Side-chain replacements in a nanobody against thermonuclease

The target was thermonuclease from Staphylococcus intermedius.

Target sequence: PFKKSSTDVRGESYLVKRVIDGDTIIIDKDGQDERVRLIGVDTPETVKPNTPVQPYGKAASNFTKKHLTNQRVRLEYDREPKDKYGRTLAYVWLGDEMFNVKLAKEGLARAKFYPPNDKYRILIEQAQKEAQKKQLNIWER

Starting nanobody, numbered sequentially rather than by an antibody scheme: QLQLVESGGGLVQAGGSMRLSCAASRNIDLYTMGWHRQAPGKQRELVAKIAKFVISYADSVKGRFTISRDNTKNTVYLQMNSLKVEDTAVYYCAAKAIGADEIYWGQGTQVTVSS

Co-folded model of the target and the binder:
Amino acid sequence: PFKKSSTDVRGESYLVKRVIDGDTIIIDKDGQDERVRLIGVDTPETVKPNTPVQPYGKAASNFTKKHLTNQRVRLEYDREPKDKYGRTLAYVWLGDEMFNVKLAKEGLARAKFYPPNDKYRILIEQAQKEAQKKQLNIWER
Amino acid sequence: QLQLVESGGGLVQAGGSMRLSCAASRNIDLYTMGWHRQAPGKQRELVAKIAKFVISYADSVKGRFTISRDNTKNTVYLQMNSLKVEDTAVYYCAAKAIGADEIYWGQGTQVTVSS
């Protein structure tokens, strides 16, 4: 809906150009493509040599595409803002929602943390527990 | 459980100012906090909300109301200026944890604006 409200937005936003997989996106940052890996979540693998396609990997990827493609997001860094492969590590915010949490809450990602980047461990693990209780997606039985 | 207690309401003349406070029973860093209001016979409506990257207001209060938070005191404020009779309502503090569906509500504080 075209409802107007006064919004004071803090921090720079970036366009999500495309989604690599459920936990990895490409943003446009100052005219450059930048690969961003979502901290604290691990979506199931969709393509991996010598490994069967994991259930719900496509579902996670499609979910991230549906919600983030062509949207503007804000990044919140933890202690280490890049991994050894050059990917930006971030918590990805769409408005007042943290997408990392949303994936875990939907049962489309497992909580997975690599020190020292664990600022939101409790929050994301709680989202995973809720998905487990509801037997959503990865957790169905 | 998160508990929310509003204070600061009362009677004020039109054109006046009033500040509402909402004390939370624990840390609110990871909550979207907000103020809603409900006039007699009407639906509860969002007035203002504050989250990590977003502050927003209903059109009817823009420029007159300011939401703020002090995370060290676990408290959210609503500064209301240039009050109008139409602002008369019970004001409720609301909180929603990041990623949660559930909204926690306070018991409300009455604001009455007289002409």

Nothing here was measured; all structures and outcomes are computed predictions.

1. K52P/S56T changed the binder's CDR2, where K52 lay against target W93, formed a salt bridge with E76 and sat near the like-charged K119. S56 had no steady partner. The modelled variant seemed to bind about as strongly as the starting design, which remained the reference. P52 kept the W93 contact and made a backbone hydrogen bond to target R10, while T56 only grazed the target. New packing by binder F53 and V54 may have offset the lost salt bridge.

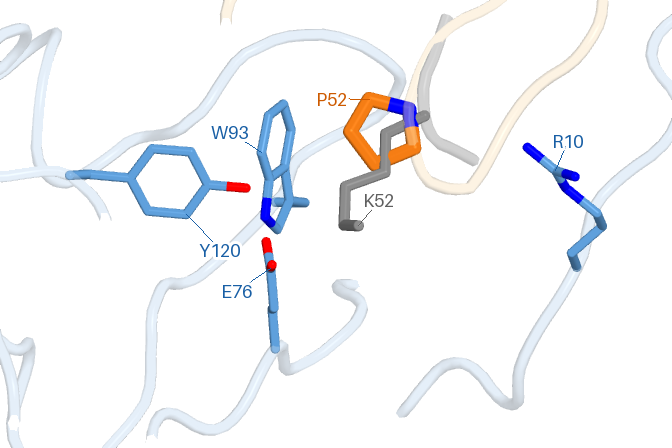
K52P, with the old side chain gray, the new one orange, and target R10, E76, W93 and Y120 blue. Each close-up shows one of several predicted models, with close polar atoms joined by dashes; some don't hold up in repeat predictions, and the text doesn't count them.

2. L30I/Y57H replaced a CDR1 leucine resting on target Y120 and a CDR2 tyrosine without a lasting contact. Binding was expected to be on par with the reference, which stayed. I30 reached target L123 as well as Y120, and H57 paired backbones with target S6. Binder K49 and A51 lost their hold on target D96, so gains and losses perhaps cancelled.

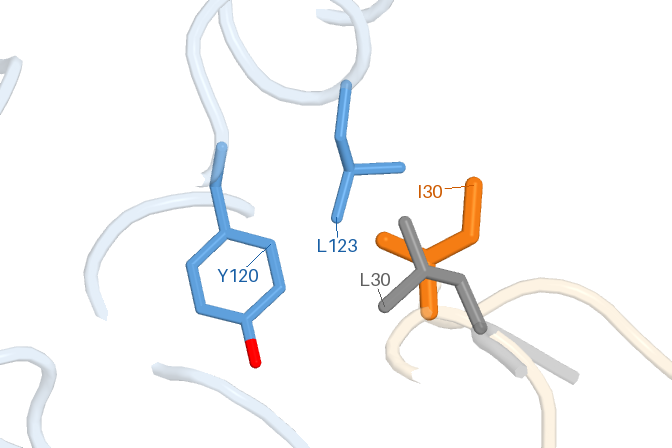
L30I beside target Y120 and L123.

3. S56T alone added a methyl group to the unengaged CDR2 serine. It was predicted to leave binding essentially unchanged and was not kept. T56 leaned on target S5, and binder D59 hydrogen-bonded to the backbone of target K4 and S6, but these contacts apparently added little.

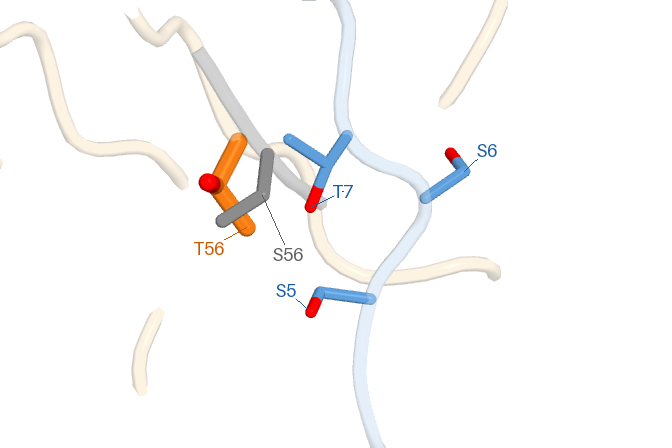
S56T beside target S5, S6 and T7.

4. K52Y/Y57S replaced the lysine contacting target E76 and W93, along with the partnerless Y57. The modelled variant seemed to bind far less strongly than the reference and was dropped. It could not be placed reliably on the target, so contacts cannot explain the loss or assign it to either replacement.

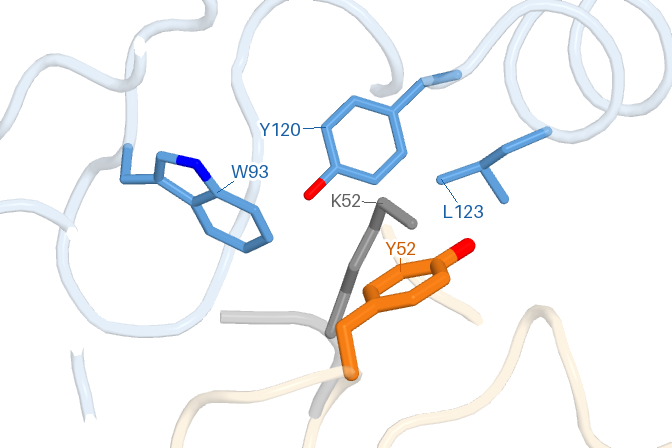
K52Y, with the old binder overlaid on the new pose, near target W93, Y120 and L123.

5. G99D put an acid on a CDR3 glycine whose backbone hydrogen-bonded to target K105. Binding was expected to be weaker than for the reference, so glycine stayed. D99 kept that bond and also touched target L123. A carboxylate beside leucine may be costly to desolvate, or the loop may need glycine's flexibility.

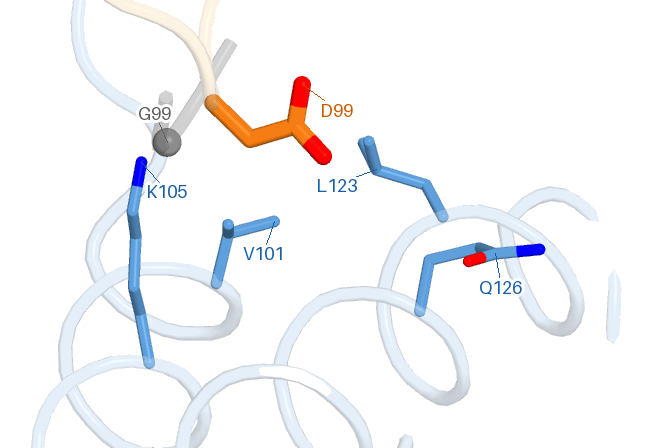
G99D among target V101, K105, L123 and Q126.

6. K49L/S56H replaced the CDR2 lysine that formed a salt bridge with target D96, plus the free S56. The pair was predicted to weaken binding and was discarded. Neither new residue found a steady partner, and the binder shifted on the target. The missing salt bridge is a doubtful explanation, since variant 2 lost it without a net penalty.

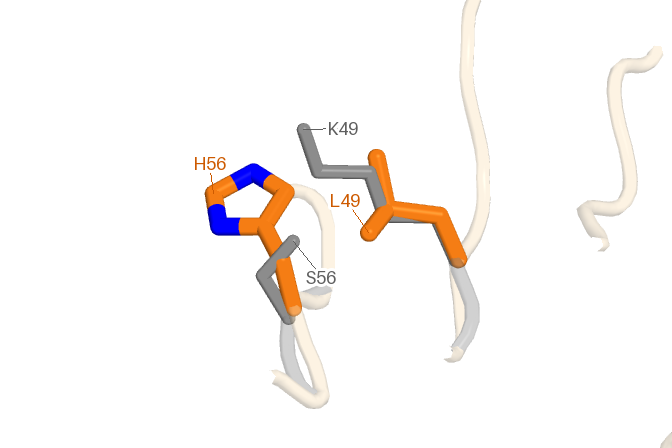
K49L/S56H, with the old binder overlaid on the new pose and no target residue close enough to draw.

7. A51G removed a CDR2 methyl group that rested against target D96. The modelled variant seemed to bind more strongly and became the reference. G51 hardly touched D96, but the backbones of binder K52, F53 and V54 now hydrogen-bonded to it, while the salt bridge from K49 disappeared. Glycine probably let the loop settle around the aspartate.

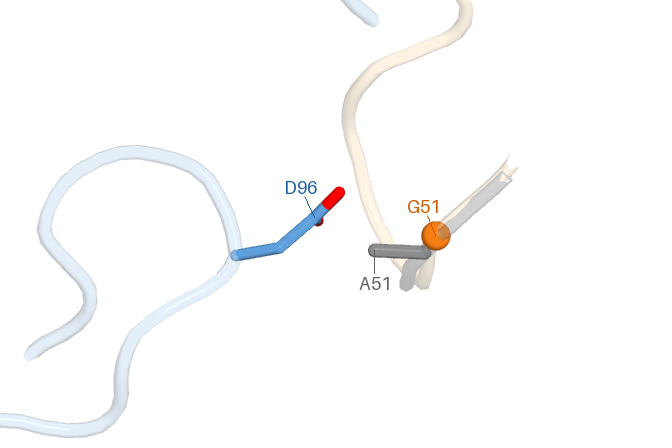
A51G beside target D96.

8. T32N/I55T changed a CDR1 threonine that grazed target D96 and a CDR2 isoleucine that paired backbones with target D8. Stronger binding than the reference was expected, and both replacements were carried forward. N32 hydrogen-bonded to target E97 and the D96 backbone, while T55 kept the pairing and added a hydrogen bond to target R10. Polar groups plausibly suited this charged surface, though this variant did not separate their contributions.

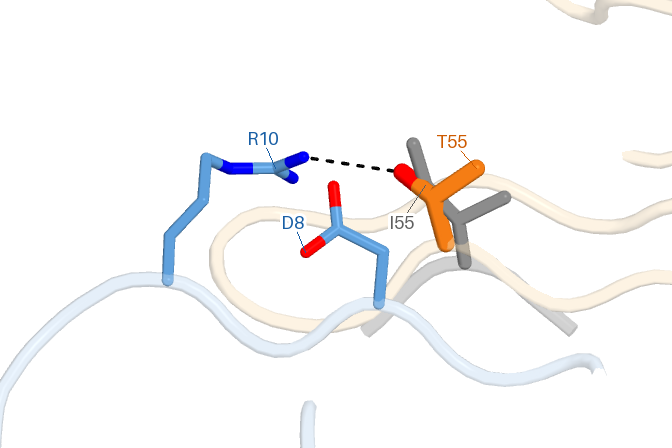
I55T beside target D8 and R10.

9. V54S/S56T altered a valine that lay against target V9, G95 and D96, with a backbone bond to D96, and a serine that by now touched target T7. The pair was predicted to strengthen binding and gave the new reference. S54 kept the V9 contact and backbone bond, adding a side-chain hydrogen bond to D96 and a backbone one to target R10. T56 hydrogen-bonded to T7, and framework D59 engaged target K4 and S5. The broader polar network probably helped, but neither replacement was tested alone in this background.

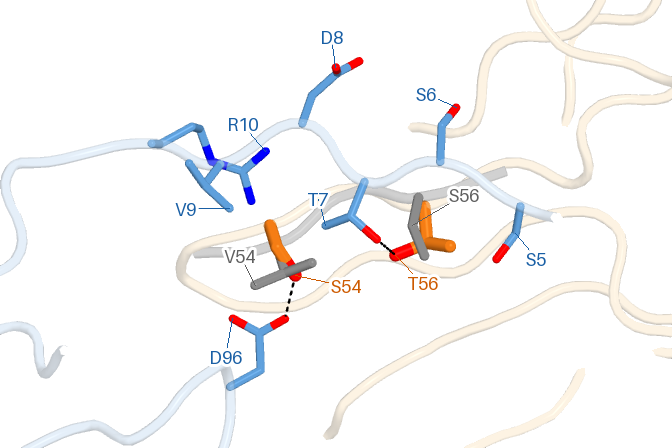
V54S/S56T with target S5 through R10 and D96.

10. F53Y/S54Y changed the ring lying on target R74 and W93 and the serine bonded to target R10 and D96. The modelled variant seemed to bind about as strongly as the reference and was not adopted. Y53 kept its predecessor's contacts, and Y54 spread over target V9, G95 and D96 and hydrogen-bonded to R74. Binder T55 and T56 lost their side-chain hydrogen bonds, possibly cancelling the added packing.

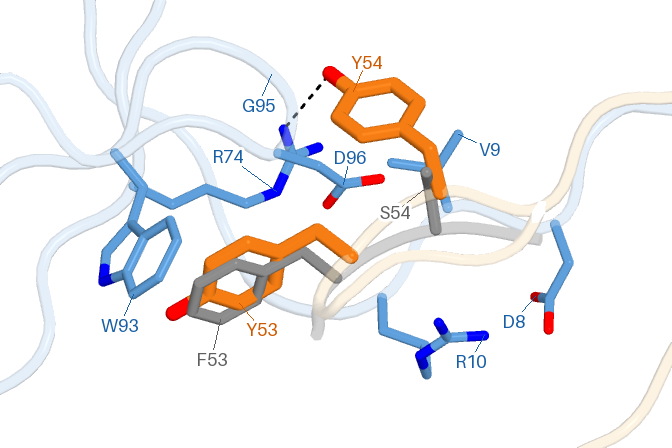
F53Y/S54Y with target D8, V9, R10, R74, W93, G95 and D96.

11. K52I replaced the lysine that paired with target E76, rested on W93 and now made backbone bonds to R10 and D96. Far weaker binding than the reference was expected, so lysine stayed. I52 held on to W93 and D96 but lost E76 and R10, and binder G51 also let go of R10. Since proline was tolerated in variant 1, a disturbed backbone network may have mattered beyond the lost charge.

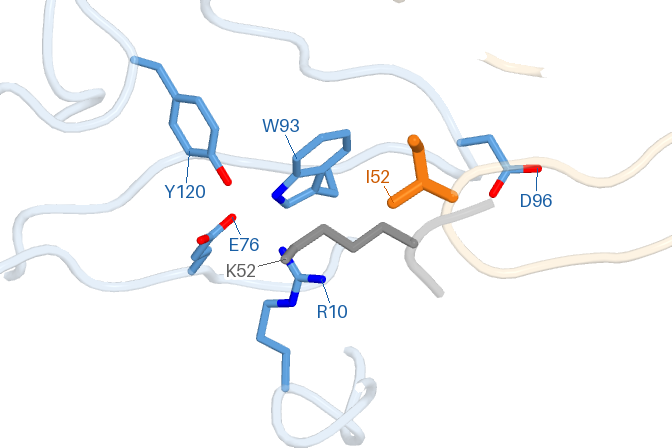
K52I with target R10, E76, W93, D96 and Y120.

12. N32T reverted the asparagine that hydrogen-bonded to target E97 and the D96 backbone. It was predicted to weaken binding and was not kept. T32 merely brushed D96, probably because its shorter, branched side chain could not reach the same partners. This reversion supported a contribution from N32 itself.

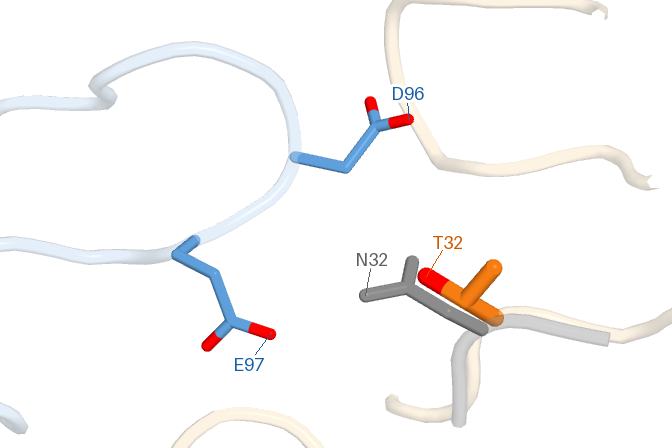
N32T beside target D96 and E97.

13. G51S/G99F added side chains to glycines whose backbones bonded to target R10 and E97, respectively. The modelled variant seemed to bind far less strongly than the reference and was dropped. S51 kept R10 and hydrogen-bonded to target D96, while F99 traded E97 for target M98, V101 and L123. Binder N32 lost its hydrogen bonds, suggesting a disruption that either replacement could have caused.

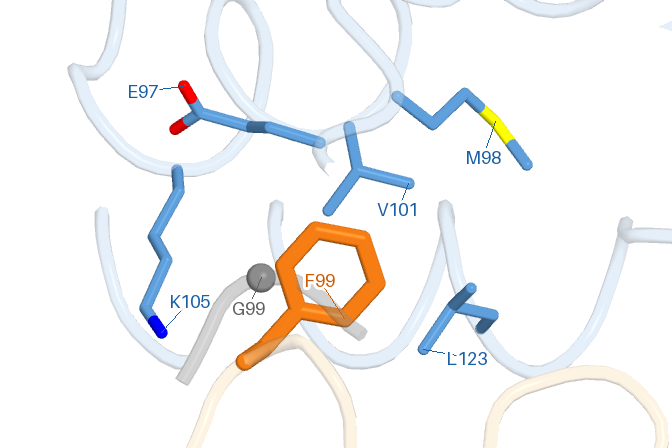
G99F, in the G51S/G99F variant, with target E97, M98, V101, K105 and L123.

14. G99F alone replaced the glycine bonded to target E97. Binding was expected to be far weaker than for the reference, which stayed. F99 lay against target V101, K105 and L123 but lost E97, as did binder N32, and S54 lost its backbone bond to target D96. The bulky ring probably pushed the loops out of place. It sufficed for a large loss, leaving the effect of G51S unresolved.

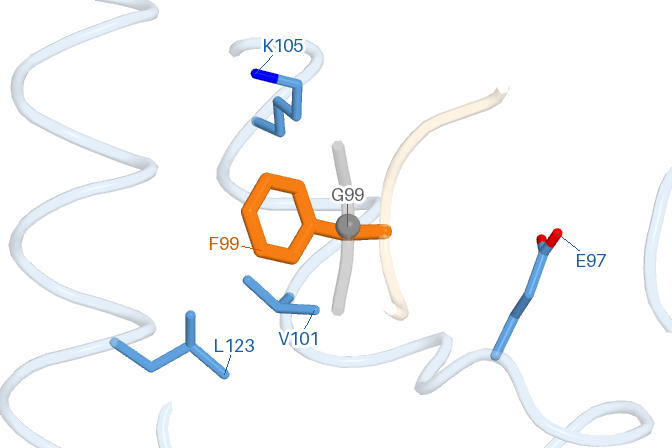
G99F with target E97, V101, K105 and L123.

15. L30Y/A100Y enlarged the leucine on target Y120 and L123 and a CDR3 alanine that skimmed target K105. The pair was predicted to leave binding about the same and was not adopted. Y30 added target I122, and Y100 lay against target K105 and E130, while binder S54 lost its bond to target R10. The extra packing apparently brought no net benefit.

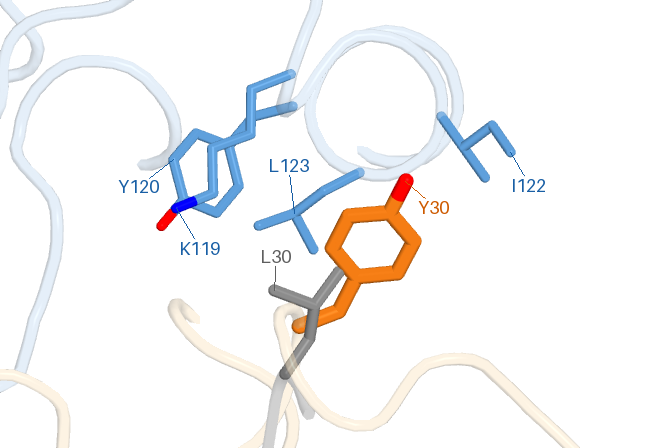
L30Y with target K119, Y120, I122 and L123.

The best design overall was variant 9, carrying T32N/A51G/V54S/I55T/S56T. It was predicted to bind far more strongly than the start, with a confidently modelled interface.

Final sequence: QLQLVESGGGLVQAGGSMRLSCAASRNIDLYNMGWHRQAPGKQRELVAKIGKFSTTYADSVKGRFTISRDNTKNTVYLQMNSLKVEDTAVYYCAAKAIGADEIYWGQGTQVTVSS

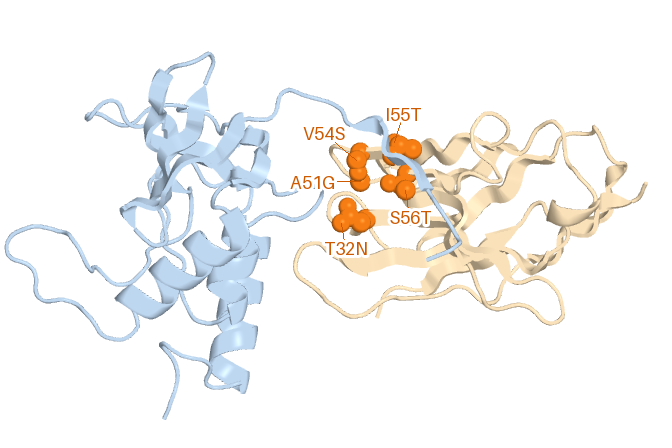
The final complex, with the target pale blue, the binder pale orange and the side chains that differ from the start as orange spheres.

Against this target, the predictions favor a close, hydrogen-bonded fit over added bulk. CDR2 carries most of the interface: with framework D59, its backbone runs along target K4 to R10, and it also cradles target D96. Glycine is favored at binder position 51, and small hydroxyl side chains at 54 to 56 are favored as a group. In CDR1, position 32 prefers asparagine, which reaches target D96 and E97. Binder K52, F53 and I98 cover target W93, with K52 also pairing with E76, while binder L30 covers target Y120 and L123. Position 30 tolerated other hydrophobic or aromatic residues, and 53 tolerated tyrosine, though only within paired replacements. The predictions argue against isoleucine at 52, threonine at 32, the pairs K52Y/Y57S and K49L/S56H, and an acid or especially a large ring in place of G99.